The target is a MafI family immunity protein from Enterobacterales.

Target sequence: MFAERIISFGRKLNGKLDQGLLDGALDYIKFNEEPLALEILCDHICEYDINVSQAEYDEVIELAKDMGFDINDAPYKHMKDLVI

Starting antibody Fv: VH: EVQLVESGGGLVQPGKSLKLSCEASGFKFDEFRMHWVRQAPGRGLESVAYISHDGKEIKYADAVKGRFTVSRDNAKNLLFLQMNILKSEDTAMYYCARLTGPHSYWGQGTMVTVSS VL: DIQMTQSPSSLPASLGDRVTINCQASQDISKLLNWYQQKPGKAPKLLIYYASKLADGVPSRFSGSGSGRDSSFTISSLESEDIGSYYCQQSRSMLLTFGPGTKLEIK

Predicted starting complex, target first:
Amino acid sequence: MFAERIISFGRKLNGKLDQGLLDGALDYIKFNEEPLALEILCDHICEYDINVSQAEYDEVIELAKDMGFDINDAPYKHMKDLVI
Amino acid sequence: EVQLVESGGGLVQPGKSLKLSCEASGFKFDEFRMHWVRQAPGRGLESVAYISHDGKEIKYADAVKGRFTVSRDNAKNLLFLQMNILKSEDTAMYYCARLTGPHSYWGQGTMVTVSS
Amino acid sequence: DIQMTQSPSSLPASLGDRVTINCQASQDISKLLNWYQQKPGKAPKLLIYYASKLADGVPSRFSGSGSGRDSSFTISSLESEDIGSYYCQQSRSMLLTFGPGTKLEIK
Repeated sequence: MFAERIISFGRKLNGKLDQGLLDGALDYIKFNEEPLALEILCDHICEYDINVSQAEYDEVIELAKDMGFDINDAPYKHMKDLVI
Repeated sequence: EVQLVESGGGLVQPGKSLKLSCEASGFKFDEFRMHWVRQAPGRGLESVAYISHDGKEIKYADAVKGRFTVSRDNAKNLLFLQMNILKSEDTAMYYCARLTGPHSYWGQGTMVTVSS
Repeated sequence: DIQMTQSPSSLPASLGDRVTINCQASQDISKLLNWYQQKPGKAPKLLIYYASKLADGVPSRFSGSGSGRDSSFTISSLESEDIGSYYCQQSRSMLLTFGPGTKLEIK
């Protein structure tokens, strides 16, 4: 369930985030590390200042909440600054 | 301008304790997981400890479990390594490192020598 | 812990040679593998991430390949500034582990 949502969000970063960073983050899903996959993907978004739409931001925050992340912690707390 | 500066190394006797510090600047420290990596003279790189952004997830190499404690103070941009019950095999240069992504940032290292 | 091995441990080579270093992981790491160069007295420098991606500013004579448990690193034509030690490092686990290193020397 979460795996498909993480992959779907990740595909929206094609052309915006370096492919090796994107693929590396998504590879954690193969190892049943879905929380790590999302966290690292969002770490990359923040480190490289990848702009996201309001819809993309809402999607990833809802995904993080559903997975049990505290959206007031990094990397999620920094992502609202990247909304265009 | 990412900078990591380790301090607190020195000569200590076996069985004693030492606390290393790492001061971070030039980046948002609380965004990044951090690592301690050591290198014995003439030897390879060995991971010591990992700590997550908020300090809630921590991992140690088997050789240091139960003796070393990693911690961080995100308000002060500080990473720490408390080293207890030091052994001669802990003699190494200790690096503070930020290793996430296609960049690696390392401090200059601080030398710890454990000898009688 | 994921254990890494590396071969050869020492690699004497001449300028202009093609050199290859191999790395094996104790379990599947997919492409979650990096390569570092370390010069004497210096901190390590990342060359390759995600098995085959060049880090920023790294010359194209460096390359990496592999997936699963087996990876390799190649310098297509050795230059004098390439002398140093080379380490593979897995990133599947957040306790990152390194290979034992390969010392590249002028023959």

All structures and binding outcomes described here are computed, and none is a measurement.

The first variant is light S30L/Y50A, with each chain numbered sequentially. In the starting design, the initial reference, light S30 hydrogen-bonds to target D27 and K30 and rests against F31, while light Y50 lies along target G20, D23 and G24 and hydrogen-bonds to D27. The predicted verdict is strongly destabilizing for binding. No reliable complex emerges. Both hydroxyls and a broad aromatic surface are removed, but the effects of the two replacements cannot be separated.

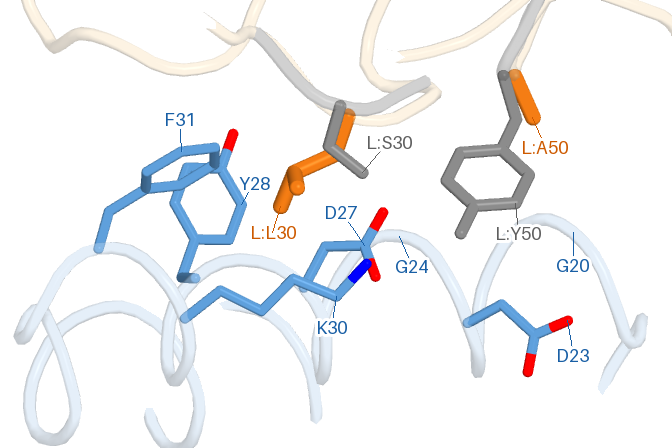
Light S30L/Y50A is overlaid on the reference pose near target G24, D27 and F31, with old side chains gray, new ones orange and target residues blue. Each close-up shows one of several predicted models, with close polar atoms joined by dashes; the discussion ignores those that don't recur across predictions.

Light S30W alters only the serine beside target D27, K30 and F31. After this replacement, the binder is expected to show a large loss in affinity relative to the reference. Its placement is again uncertain. The indole is probably too bulky for a site where a small hydroxyl reaches polar partners.

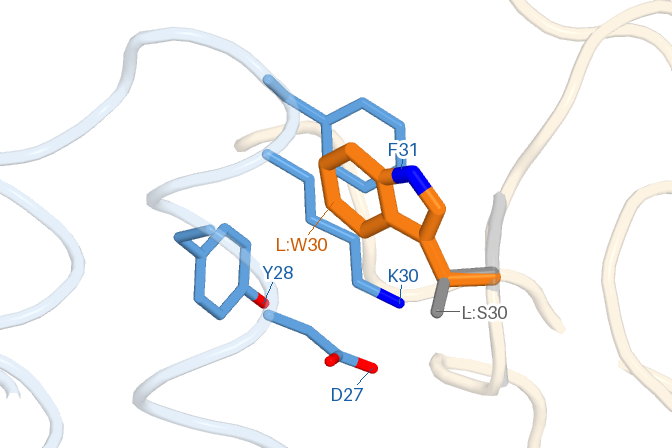
Light S30W is overlaid on the reference pose beside target D27, K30 and F31.

Light M94Y replaces a methionine nestled against target Y28 and L36. Introduced into the binder, it gives a modelled affinity that is severely compromised. The tyrosine retains only the L36 contact, suggesting that a rigid ring follows this hydrophobic surface less well than a flexible chain.

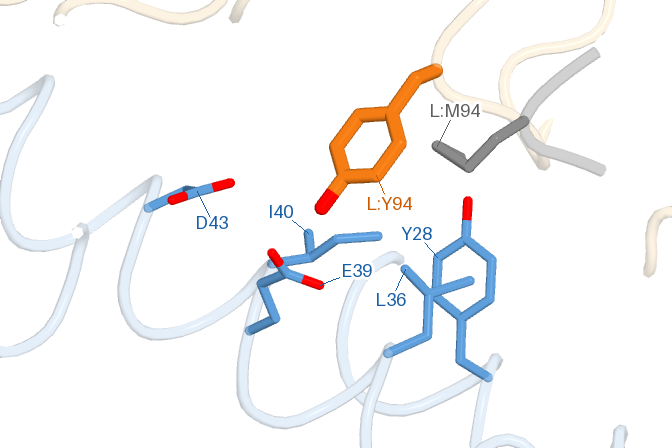
Light M94Y is shown with target Y28, L36 and I40.

Heavy H53L/G101L changes a histidine that hydrogen-bonds to target E39 and D43 and touches A74, together with a glycine that grazes target L21 and H44. The pair is computed to be destabilizing for binding. Heavy L53 keeps only the A74 contact, heavy L101 makes a backbone hydrogen bond to target Y48, and heavy R33 loses its salt bridge to target E39. The lost polar interactions may outweigh the new bond, although neither replacement is tested alone.

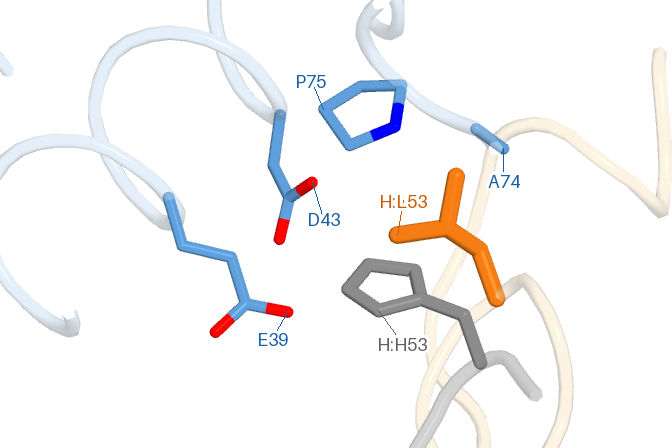
Heavy H53L is shown with target E39, D43 and A74.

Heavy H103Q exchanges a histidine that leans on target Y48 and hydrogen-bonds to it. With this change, the binder is predicted to gain affinity over the reference. The glutamine has no persistent partner on the target, so the contacts leave the gain unexplained. This variant becomes the reference.

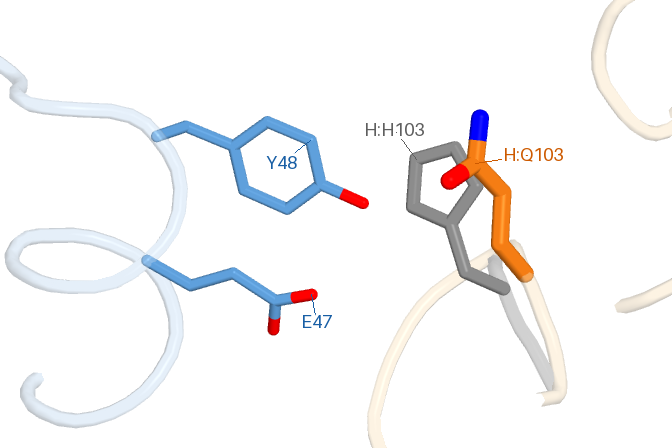
Heavy H103Q appears beside target E47 and Y48.

Light L32E puts a carboxylate in place of a leucine seated among target G24, D27, Y28 and F31. The resulting affinity is predicted to be greatly compromised. The binder adopts a different pose, in which the glutamate hydrogen-bonds to target H44 but lies near the like charge of D43. The original site, partly aromatic and bordered by an aspartate, probably disfavors a buried acid.

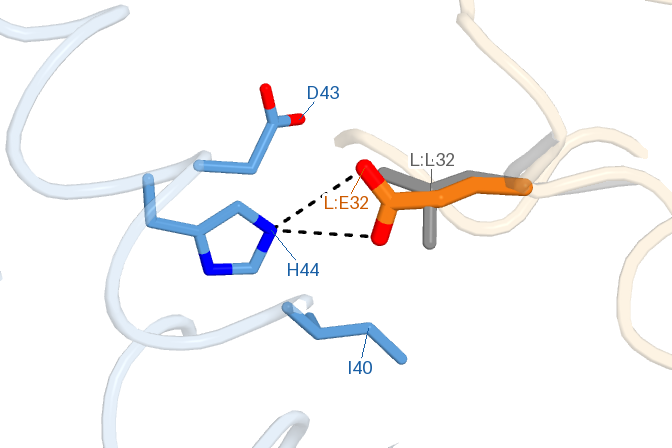
Light L32E is shown near target I40, D43 and H44, with the reference overlaid on the new pose.

Heavy E31I replaces a glutamate that rests against target H78. The computed verdict is roughly neutral for binding, and the reference is retained. The isoleucine meets target A74 and P75 instead, apparently trading one contact for others of similar worth.

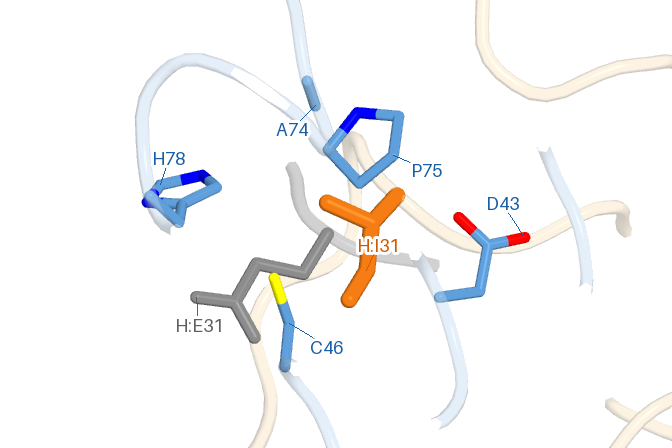
Heavy E31I appears with target A74, P75 and H78.

Light S30D/R92W changes two residues that touch target F31, the serine also hydrogen-bonding to D27. After both replacements, the binder is expected to fall far below the reference in affinity. No dependable pose is found. An aspartate beside target D27 could be repelled, and tryptophan may fit poorly at F31, but their separate contributions are unknown.

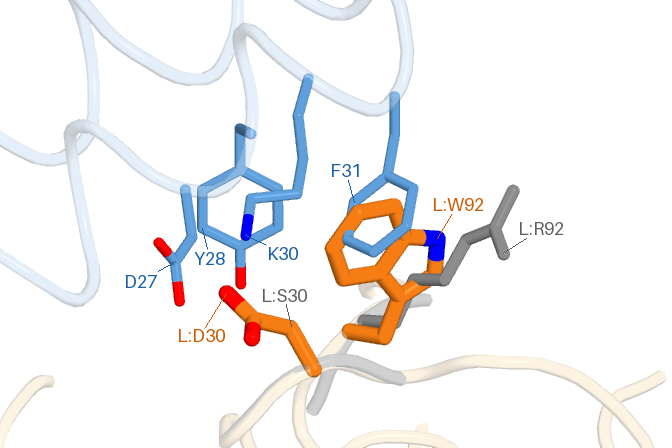
Light S30D/R92W is overlaid on the reference pose near target D27, K30 and F31.

Heavy H53S/K56S shortens two side chains. The histidine contacts target E39, D43 and A74, hydrogen-bonding to D43, and the lysine forms a salt bridge with target D73. Introduced together, the serines give a compromised predicted affinity. Heavy S53 only brushes A74, heavy S56 has no lasting contact, and the bridge from heavy R33 to target E39 disappears. Both variants that replace heavy H53 lose this bridge, hinting that the histidine helps organize contacts with the acidic patch.

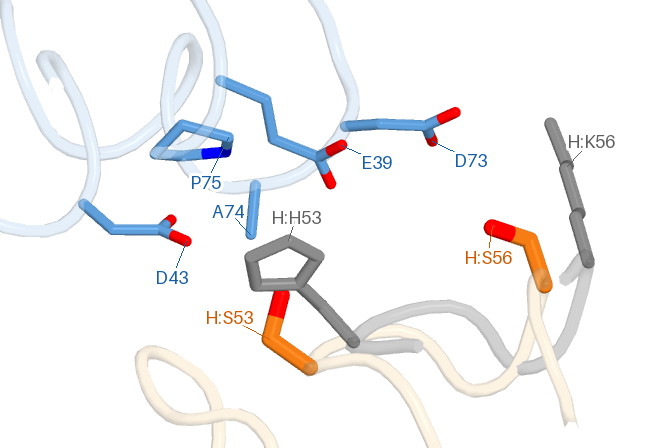
Heavy H53S/K56S is shown with target E39, D43, D73 and A74.

Light Y50R replaces the tyrosine that covers target G20, D23, G24 and D27 and hydrogen-bonds to the last. The change is modelled as highly destabilizing for binding. The binder cannot be placed with confidence, even though arginine complements the nearby aspartates in charge. The glycines likely leave a flat stretch of helix that is better matched by a ring.

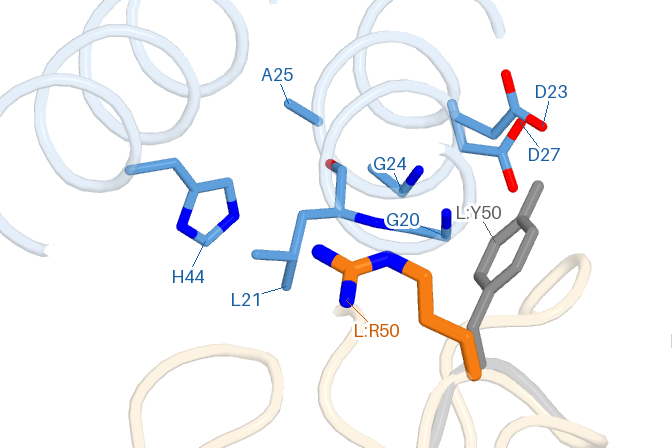
Light Y50R is overlaid on the reference pose along target G20, D23, G24 and D27.

Heavy E31A/D54I removes two acids, the first touching target H78 and the second lying close to target D73. After these replacements, the binder shows a computed gain in affinity over the reference, and both are carried forward. Heavy A31 makes only glancing contacts, while heavy I54 rests against D73. Relief of charge repulsion is a plausible cause, although no variant isolates either replacement.

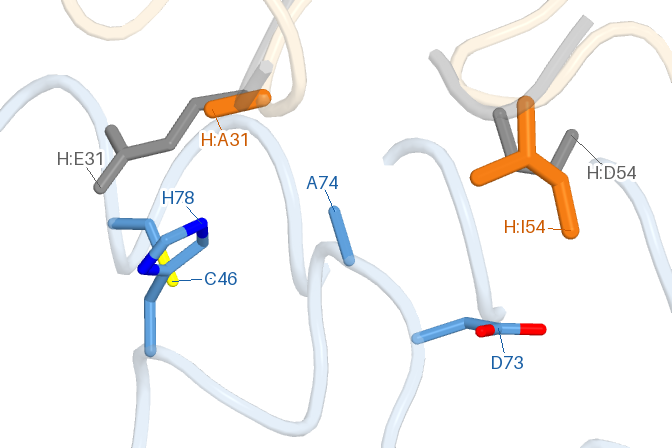
Heavy E31A/D54I appears with target D73, A74 and H78.

Heavy R33Y replaces the arginine that forms salt bridges with target E39 and D43. Placed in the binder, it compromises the expected affinity. The tyrosine hydrogen-bonds to E39 and touches target L36. Nearby, heavy K28 gains contact with target H78, and heavy H53 shifts its packing from target A74 to D43. These contacts seem insufficient to replace a positive charge shared between two carboxylates.

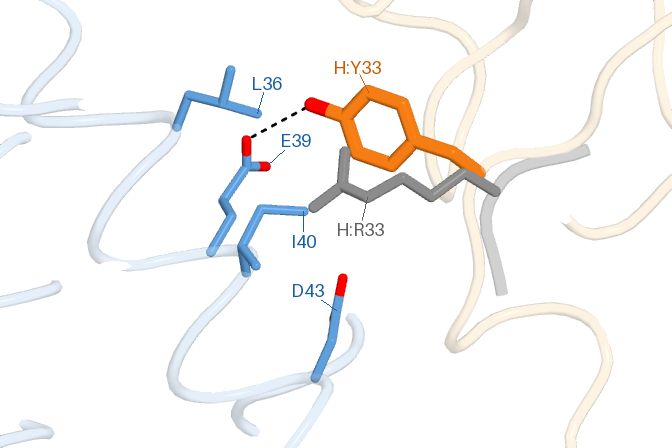
Heavy R33Y is shown with target L36, E39 and D43.

Light R92K substitutes lysine for the arginine lying against target F31. The predicted effect is strongly destabilizing for binding. The pose shifts, the lysine meets target D70, and heavy H53 exchanges packing on target A74 for D43. Because the charge is unchanged, the flat guanidinium group or longer reach of arginine may be what suits the phenyl ring.

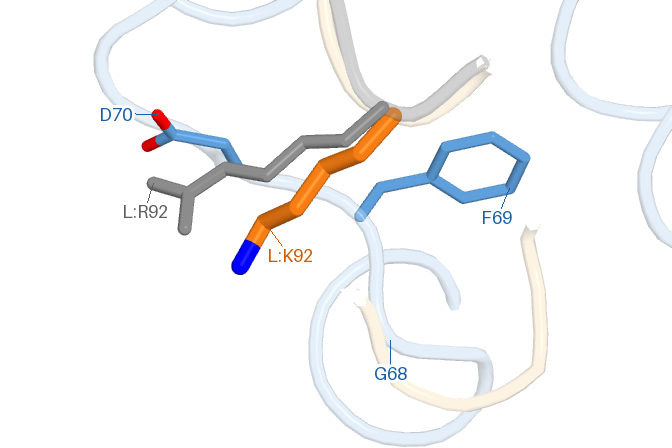
Light R92K is shown near target G68, F69 and D70, with the reference overlaid on the new pose.

Heavy P102A changes a proline in contact with target L21 and Y48. Following this replacement, the binder is predicted to gain affinity over the reference. The alanine still touches L21 and forms a backbone hydrogen bond to Y48, while light Y49 adds packing against target D18. Removing the proline ring frees a backbone amide and may let the loop settle more favorably. The variant becomes the reference.

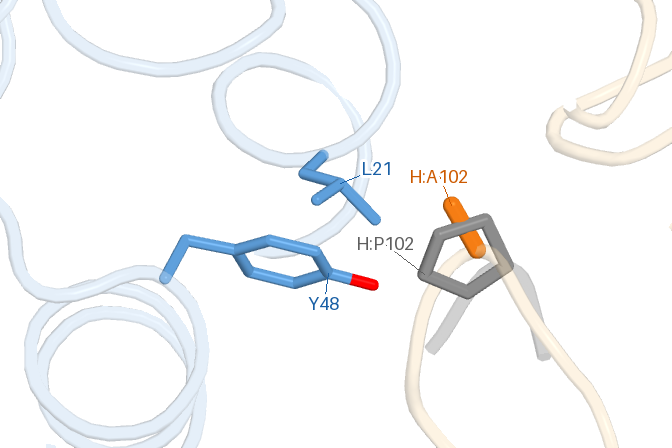
Heavy P102A appears beside target L21 and Y48.

Light Y49F/R92E alters a tyrosine that hydrogen-bonds to target D18 and lies against D18, G20 and L21, along with the arginine at target F31. Introduced into the binder, the pair gives a severely compromised computed affinity. No trustworthy pose results. The missing hydroxyl, the loss of arginine and the added negative charge near an acidic target could each contribute.

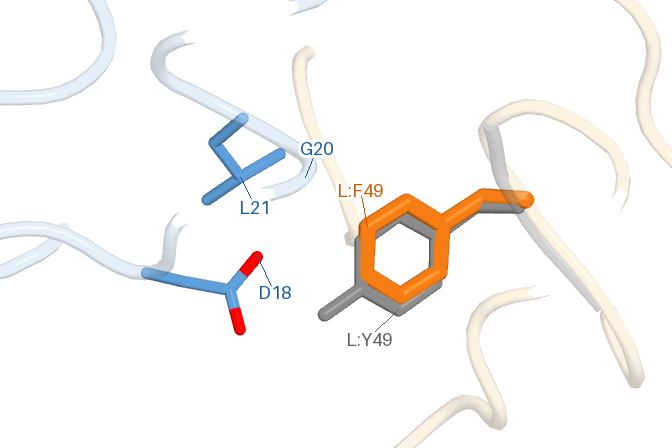
Light Y49F is overlaid on the reference pose near target D18, G20 and L21.

The best design overall carries heavy E31A/D54I/P102A/H103Q and an unchanged light chain. It is predicted to bind far better than the starting design, and its interface is modelled with confidence.

Final sequence: VH: EVQLVESGGGLVQPGKSLKLSCEASGFKFDAFRMHWVRQAPGRGLESVAYISHIGKEIKYADAVKGRFTVSRDNAKNLLFLQMNILKSEDTAMYYCARLTGAQSYWGQGTMVTVSS VL: DIQMTQSPSSLPASLGDRVTINCQASQDISKLLNWYQQKPGKAPKLLIYYASKLADGVPSRFSGSGSGRDSSFTISSLESEDIGSYYCQQSRSMLLTFGPGTKLEIK

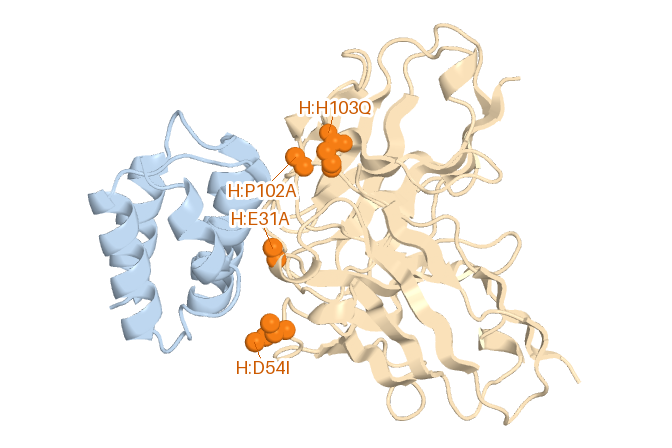
The final complex is shown with the target pale blue, the binder pale orange and the side chains of heavy E31A/D54I/P102A/H103Q as orange spheres.

The predictions favor a light chain closely fitted to the target surface from D18 to L36. This means tyrosines at light 49 and 50 for flat packing and hydrogen bonds, a small hydroxyl at light 30, an aliphatic side chain at light 32, arginine at light 92 and flexible methionine at light 94. Every variant tried at these positions fares much worse, which argues against extra bulk at light 30 or 94, new acids, and even lysine in place of arginine.

On the heavy chain, the predictions favor basic or hydrogen-bonding partners for the target's acids: heavy R33 and H53 at target E39 and D43, heavy K56 at target D73, and the unvaried heavy R98 at target E47. Heavy D30, also unvaried, pairs with target K77. Alanine at heavy 31 together with isoleucine at heavy 54 is preferred to the two acids, and the loop beside target Y48 does better with alanine at heavy 102 and glutamine at heavy 103. Breaking the salt bridges or placing an acid next to target D73 appears best avoided.